Scientist: The target is a nitroreductase domain-containing protein from Mycosphaerellales: MLGKMIGGFAGAYGTVLWLEDTEALDGLAAKNPLFGSLVPQWGDHSSGMHQFLAWTALELEGLGCNLQHFNFMDEFETAVKKEWDLPDTWRLKSQLVFGAPVDGKLVRRKERTYAPLEERVKVFGA

The starting design is a 64-residue minibinder: SVVIIVVIIRDEEGDEVVVPLTDLFSRRRSSRYRGRIIRKDGTRETRFVTVRRENGRLRYEIEN

Predicted complex (target, then binder):
Amino acid sequence: MLGKMIGGFAGAYGTVLWLEDTEALDGLAAKNPLFGSLVPQWGDHSSGMHQFLAWTALELEGLGCNLQHFNFMDEFETAVKKEWDLPDTWRLKSQLVFGAPVDGKLVRRKERTYAPLEERVKVFGA
Amino acid sequence: SVVIIVVIIRDEEGDEVVVPLTDLFSRRRSSRYRGRIIRKDGTRETRFVTVRRENGRLRYEIEN
């Protein structure tokens, strides 16, 4: 049981759904009349930051991840909410699919390649 | 909470564990959630699921 979400997890497969509670969002917006129209944007910023953190955390555990936005289709969102009995007032924002590769190989952390720092950043005053 | 996170895990036997983890990245060593188990035969159960940090790894366990 303990190894199902973490490396060494042969056959493990999962999906993280990001949703937004529209009742909570509307309530927050109503309590901030000066900035209420910005609350949806701030919610999207927050959701995106959480998605990145989850992606990063899962990759650090040795899992491969793929971020999907099939919720652009209303039929997909409806089907997801029905399948897992999620409230109608929640809005589906993204799906982070994670797990070992289908062929049974572990997903490895990719080495990232960046341009040298001097080409990306300039230092002034030195 | 405005941001809702739901984790769905399918185990080797085809059962699904559905856990609403709004605080997935908590600094706590362990958090206990009310989760749903969807068996491959379609039977649905509600059980507590403990998610804990152990030796730098995240693990979960379904309580009987």

How does it sit?

Colleague: Every structure and outcome here is computed, with no experimental confirmation. Binder V2, I4, V6, I8 and R10 make backbone hydrogen bonds with target D21, L19, L17, T15 and Y13, pairing strand against strand. Binder F25 rests on a target helix at L53, A54 and A57, while binder R36 and R44 form salt bridges with target D85.

Scientist: Imagine changing only V2→T + I4→P. How would predicted affinity compare?

Colleague: Far lower, so the start remains the running best. Binder V2 lay against target A24 and L25, and I4 against target L19, D21 and W90. The variant cannot be placed reliably, leaving no contacts to explain the loss.

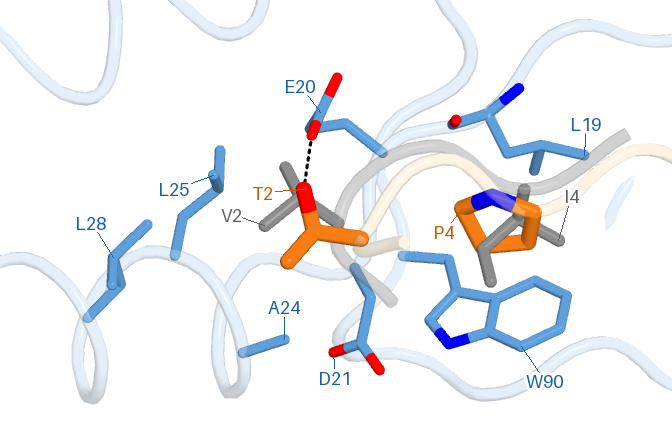
V2→T + I4→P near target L19, D21, A24 and W90, with old side chains gray, new ones orange and target residues blue. Only one of the repeated predictions is pictured each time, with dashes for its possible hydrogen bonds; only those that persist from model to model count as bonds in the text.

Scientist: Would E16→R + Y60→E + E61→S be a step backward?

Colleague: No, the prediction is more like standing still, and the edits are dropped. Binder R16 turns a like-charge pairing with target E83 into a salt bridge, but position 60 leaves target K4 and M5, and the pose shifts. Gains and losses may cancel.

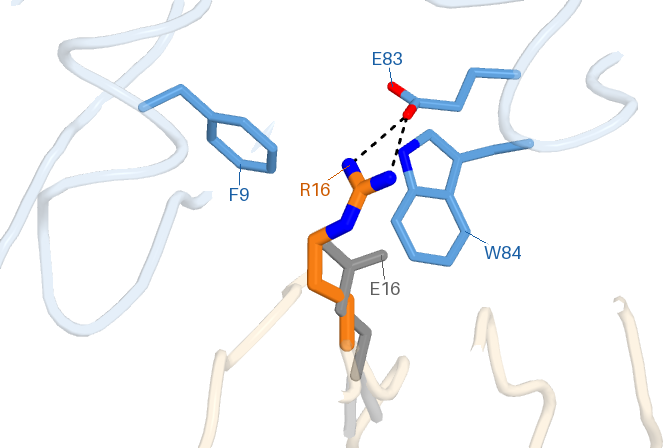
E16→R beside target E83 and W84.

Scientist: True or false: R59→F + Y60→F weakens predicted binding.

Colleague: False; it barely shifts, and we keep the start. Neither phenylalanine maintains the old contacts with target K4, M5 and I6, suggesting that this patch contributes little.

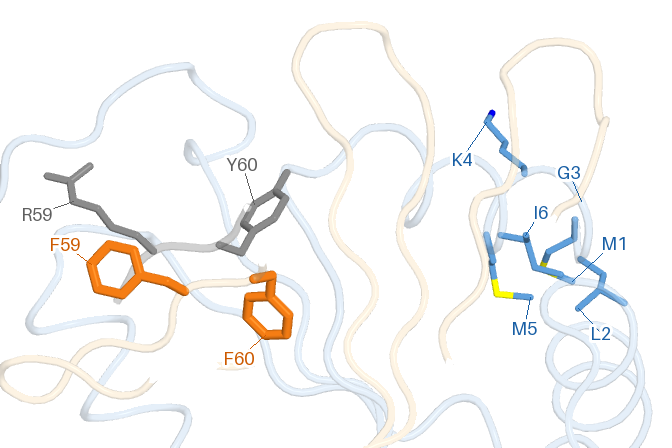
R59→F + Y60→F near target K4, M5 and I6.

Scientist: Is modelled binding better after V2→K + R10→D + R36→Y, or not?

Colleague: It's far worse, with no dependable pose. The edits put a charge where valine met nonpolar target A24 and L25, reverse the charge beside target Y13, and remove an arginine paired with target D85. Any could contribute.

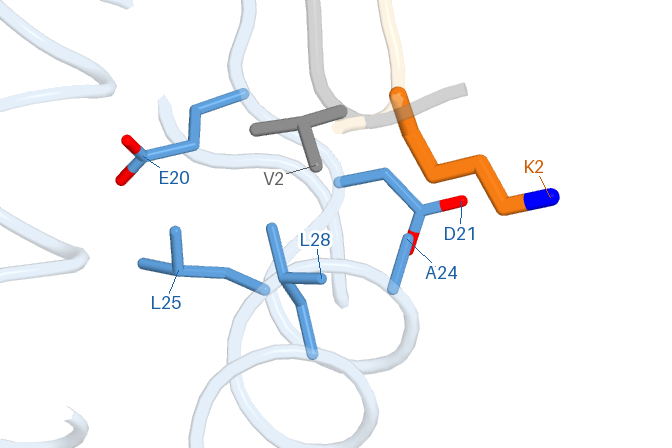
V2→K laid onto the earlier pose, near target D21, A24 and L25.

Scientist: Picture the start with I4→P + R10→V + L21→Y. How does computed affinity compare?

Colleague: Higher, making this the running best. Binder P4 keeps the backbone bond to target L19 and adds contact with target E20. Binder Y21 reaches target W18, where leucine had no steady partner, while V10 retains only the backbone bond to target Y13. The pose shifts, and no single edit can take credit. Proline also appeared in the first variant, so its companions evidently matter.

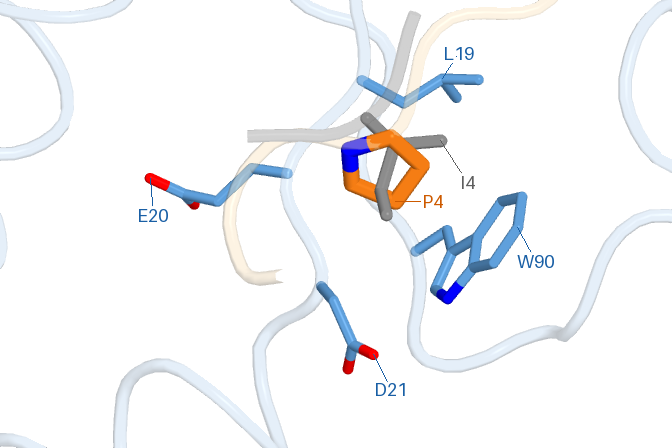
I4→P among target L19, E20, D21 and W90.

Scientist: Would S1→H + F25→K + R39→V set this binder back?

Colleague: Yes, predicted binding worsens sharply, and the placement becomes uncertain. Binder S1 and R39 made little contact, but F25 lay on target A54, A57 and L58. Charged lysine probably suits that hydrophobic surface poorly.

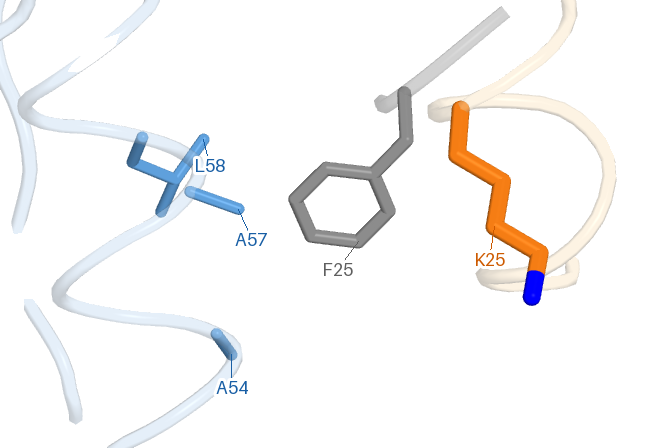
F25→K laid onto the earlier pose, against target A54, A57 and L58.

Scientist: True or false: V3→M + V10→R + N55→R gives a weaker predicted binder.

Colleague: False, it comes out stronger and becomes the running best. Binder V3 only grazed the target, whereas the longer methionine rests on target E20 and G43. The restored R10 keeps its backbone bond. Binder R55 just brushes target E61, although binder R29 and R53 now engage that glutamate. Either region could account for the gain.

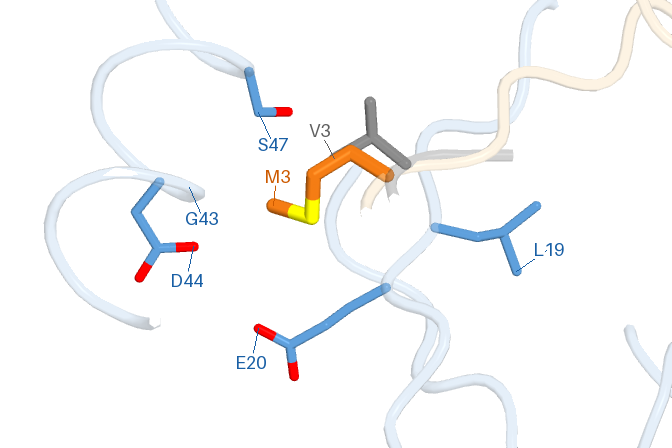
V3→M near target E20, G43 and S47.

Scientist: Is predicted binding better after V2→T + D23→V?

Colleague: Far better, and both edits carry forward. Binder T2 keeps valine's contacts with target D21, A24 and L25, and position 23 has no steady contact before or after. Nearby, binder Y21 gains hydrogen bonds to target H50. The helix may settle more favorably, but the edited residues' own contacts don't explain the gain.

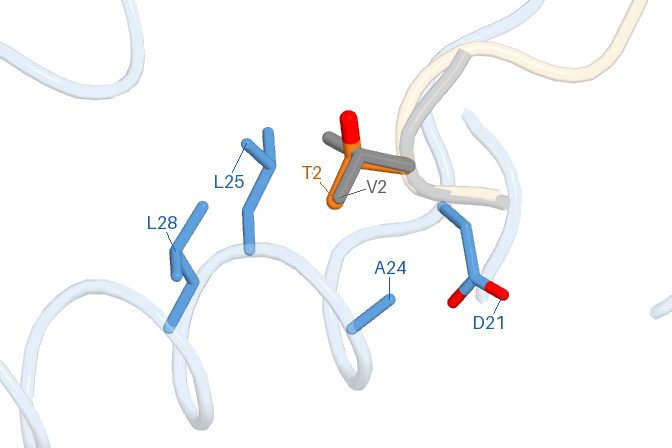
V2→T beside target D21, A24 and L25.

Scientist: Suppose the running best takes M3→I + D15→N. What affinity is expected?

Colleague: Much lower. Binder position 3 moves from target E20 and G43 to S46 and S47, and binder Y21 loses its bond to the backbone of target H50. Position 15 stays out of contact, so a poor fit of branched isoleucine is plausible, though not isolated.

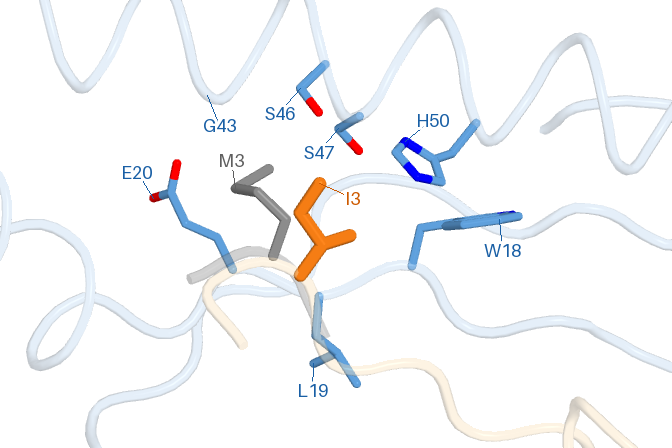
M3→I near target E20, G43, S46 and S47.

Scientist: Would V6→I + R44→V be a step backward?

Colleague: Yes, modelled binding worsens. Binder I6 maintains strand pairing, its side chain trading target L19 for L17 and L86. Valine cannot replace R44's salt bridge to target D85 or its hydrogen bond to the backbone of target E83, which may be the greater cost.

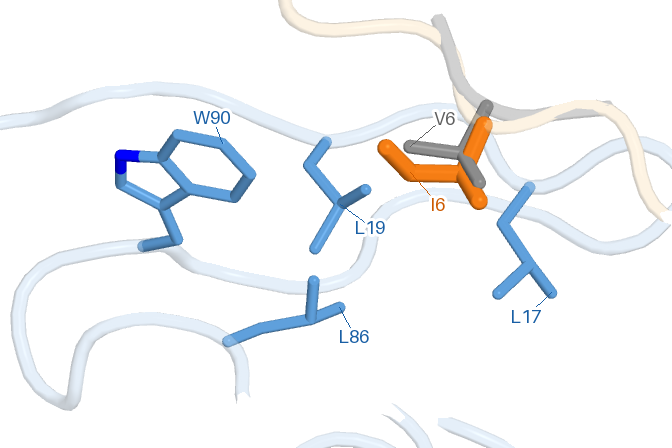
V6→I among target L17, L19 and L86.

Scientist: True or false: T2→N + E54→L weakens computed binding.

Colleague: True, it becomes weaker. Yet binder N2 meets target D21, A24 and L25 as threonine did, and position 54 still skims target E61. The contacts leave this unexplained.

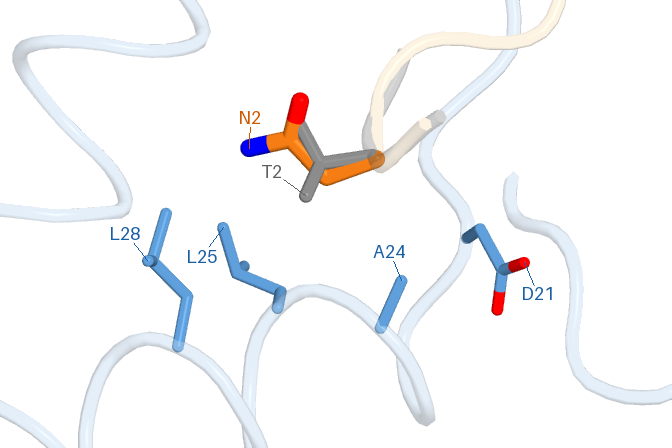
T2→N beside target D21, A24 and L25.

Scientist: Is predicted binding better after I8→V + R10→K + R55→K, or not?

Colleague: Not better; about unchanged, so the running best stands. Binder V8 trades target L17 for T15 but still touches target W84, and positions 8 and 10 keep their backbone bonds. These conservative swaps seem to preserve what matters.

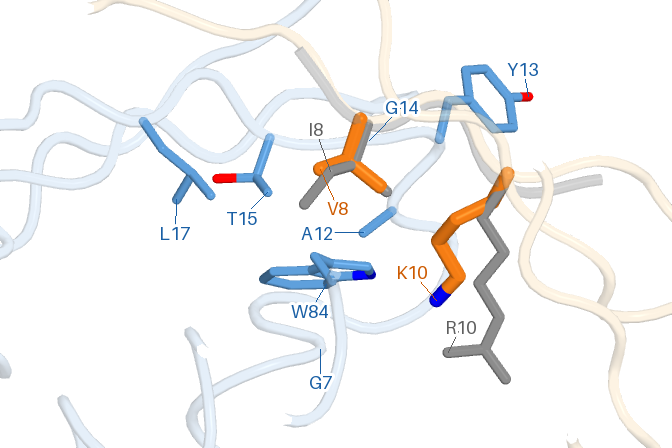
I8→V + R10→K near target Y13, T15, L17 and W84.

Scientist: Imagine I8→Q + R53→E + E54→R instead. How would modelled affinity compare?

Colleague: Far lower. Binder Q8 adds a hydrogen bond to target T15 but gives up nonpolar contact with target L17. Target E61 loses both its salt bridge with binder R53 and its backbone bond with binder G56. Added polarity and reversed charge could both hurt.

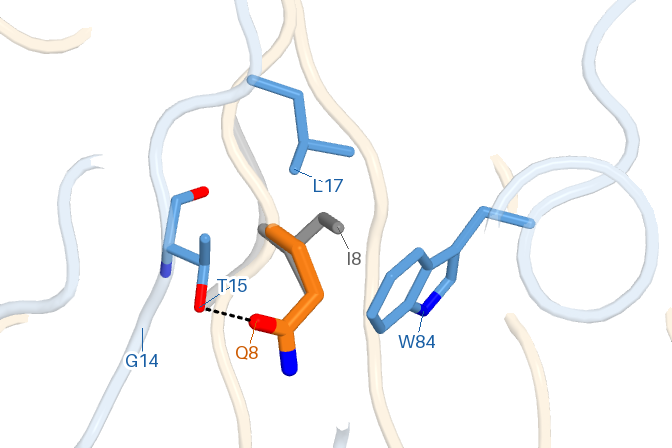
I8→Q among target T15, L17 and W84.

Scientist: Would T2→Y + P4→M + R10→V lose ground?

Colleague: No, predicted binding stays about level, and the edits aren't kept. All three positions retain their backbone bonds. Binder Y2 extends to target L28, and M4 covers target L19, D21 and W90 as proline did, so there seems to be room for larger uncharged residues.

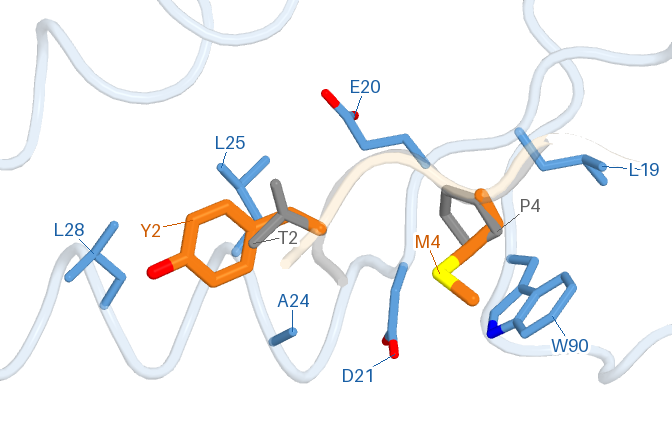
T2→Y + P4→M near target L19, D21, L28 and W90.

Scientist: True or false: T2→P + M3→I + Y21→F lowers expected affinity.

Colleague: True, by a lot. Binder P2 trades target A24 for L28, and I3 again moves to target S46 and S47. Lacking tyrosine's hydroxyl, binder F21 loses the hydrogen bonds to target H50 and lies on target W18 and A54. Both variants with I3 fare badly, though neither isolates it.

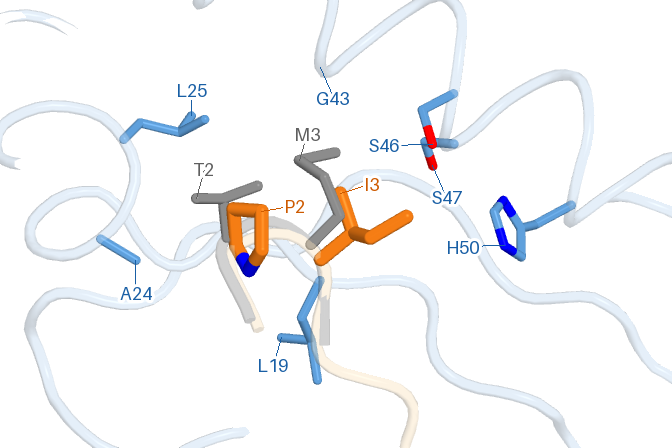
T2→P + M3→I near target L25, S46, S47 and H50.

Scientist: Does E16→G + V18→P + F25→W improve predicted binding, or not?

Colleague: It's much worse, and no reliable arrangement emerges. Binder E16 and V18 sat by target W84, in a strand that glycine and proline could destabilize. Tryptophan might also crowd target L53 and A57, where F25 fitted.

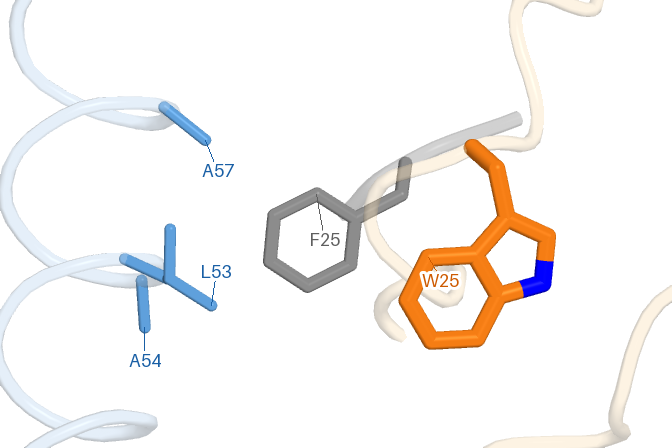
F25→W laid onto the earlier pose, against target L53, A54 and A57.

Scientist: Consider a version differing only by P4→K + E54→D. Where does computed affinity land?

Colleague: Below the running best. Binder K4 keeps the backbone bond to target L19 but loses proline's contact with target E20, and binder D54 no longer grazes target E61. Lysine gains no salt bridge despite the nearby acids, so its charge may be a liability beside target L19 and W90.

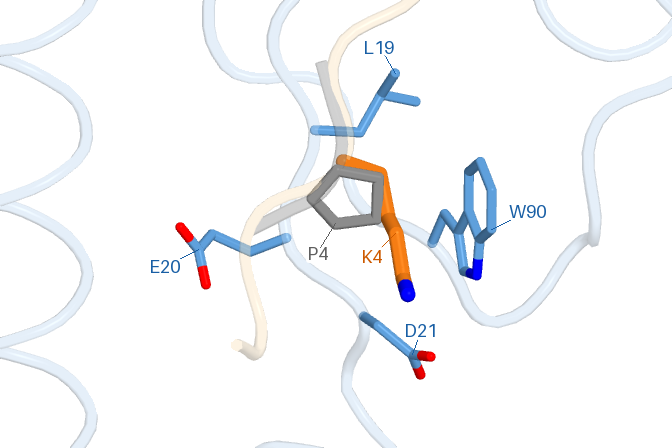
P4→K among target L19, E20, D21 and W90.

Scientist: Would T2→D + I9→Y + L58→M be a step backward?

Colleague: Yes, a large one in the prediction. Binder D2 abandons target D21, A24 and L25 for S47 and sits near negatively charged target E20, so repulsion may contribute. Binder Y9 gains a backbone bond with target Y13 and M58 stays on target F98, but binder Y21 loses a hydrogen bond to target H50.

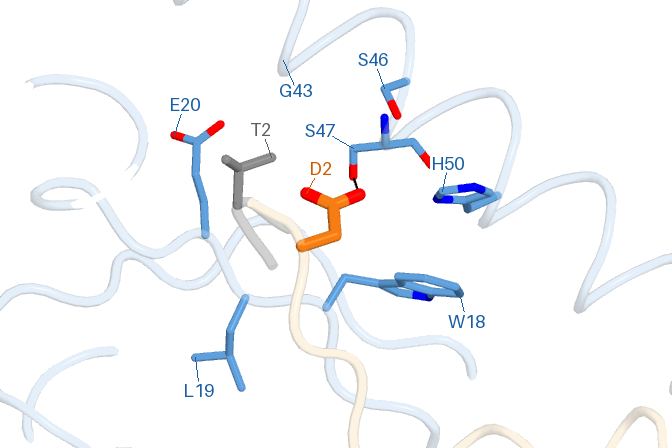
T2→D near target E20 and S47, with the old binder laid onto the new pose.

Scientist: True or false: E16→A + V17→A + G35→A weakens modelled binding.

Colleague: False, it strengthens, and the edits are kept. Binder A16 loses a hydrogen bond to target W84 but still touches it, and removes a negative charge beside target E83, which now pairs with binder R10. Relieved repulsion is a plausible cause, though positions 17 and 35, without steady target contacts, could act through the fold.

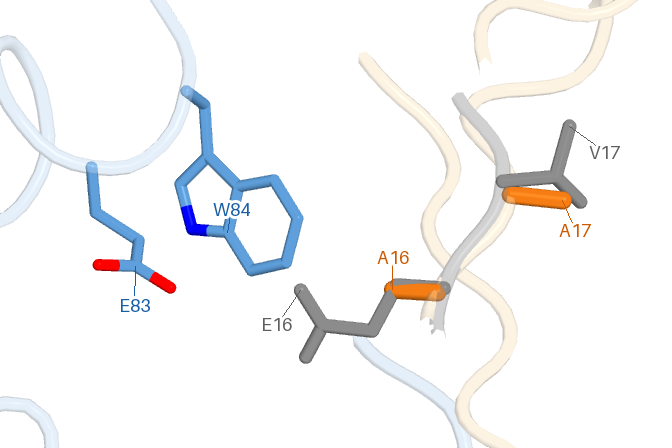
E16→A + V17→A with target E83 and W84.

Scientist: Which design is best overall?

Colleague: That last one, predicted to bind far better than the start. It carries V2→T + V3→M + I4→P + E16→A + V17→A + L21→Y + D23→V + G35→A + N55→R.

Its sequence is: STMPIVVIIRDEEGDAAVVPYTVLFSRRRSSRYRARIIRKDGTRETRFVTVRRERGRLRYEIEN

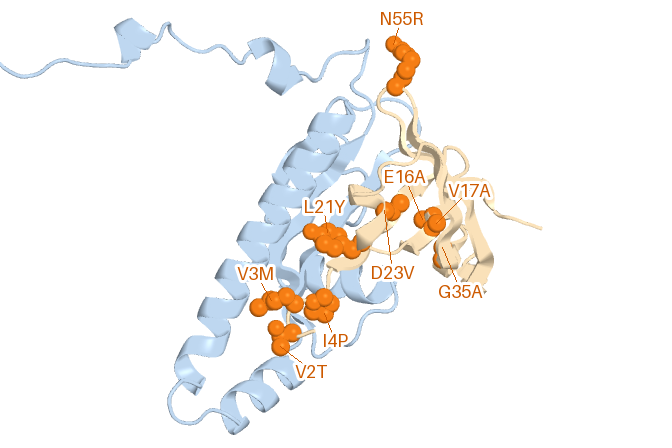
The final complex, with the target pale blue, the binder pale orange and side chains that differ from the start as orange spheres.

Scientist: What does this target want from a binder?

Colleague: The predictions favor backbone pairing along target Y13 to D21, with nonpolar side chains at binder positions 4 through 8. Threonine or tyrosine is accommodated at binder position 2, and methionine appears to suit position 3. On the binder's helix, they favor Y21 hydrogen bonding to target H50 and F25 covering the hydrophobic patch around target A57. Binder arginines at 10, 36, 44 and 53 complement target E83, D85 and E61, with a small neutral residue at binder position 16.

The edits came in groups, so individual preferences remain inferences. Still, the predictions argue against charges at binder positions 2, 4 and 25, isoleucine at 3, glutamine at 8, strand breakers at 16 and 18, and giving up Y21's hydroxyl or the arginines facing target D85 and E61.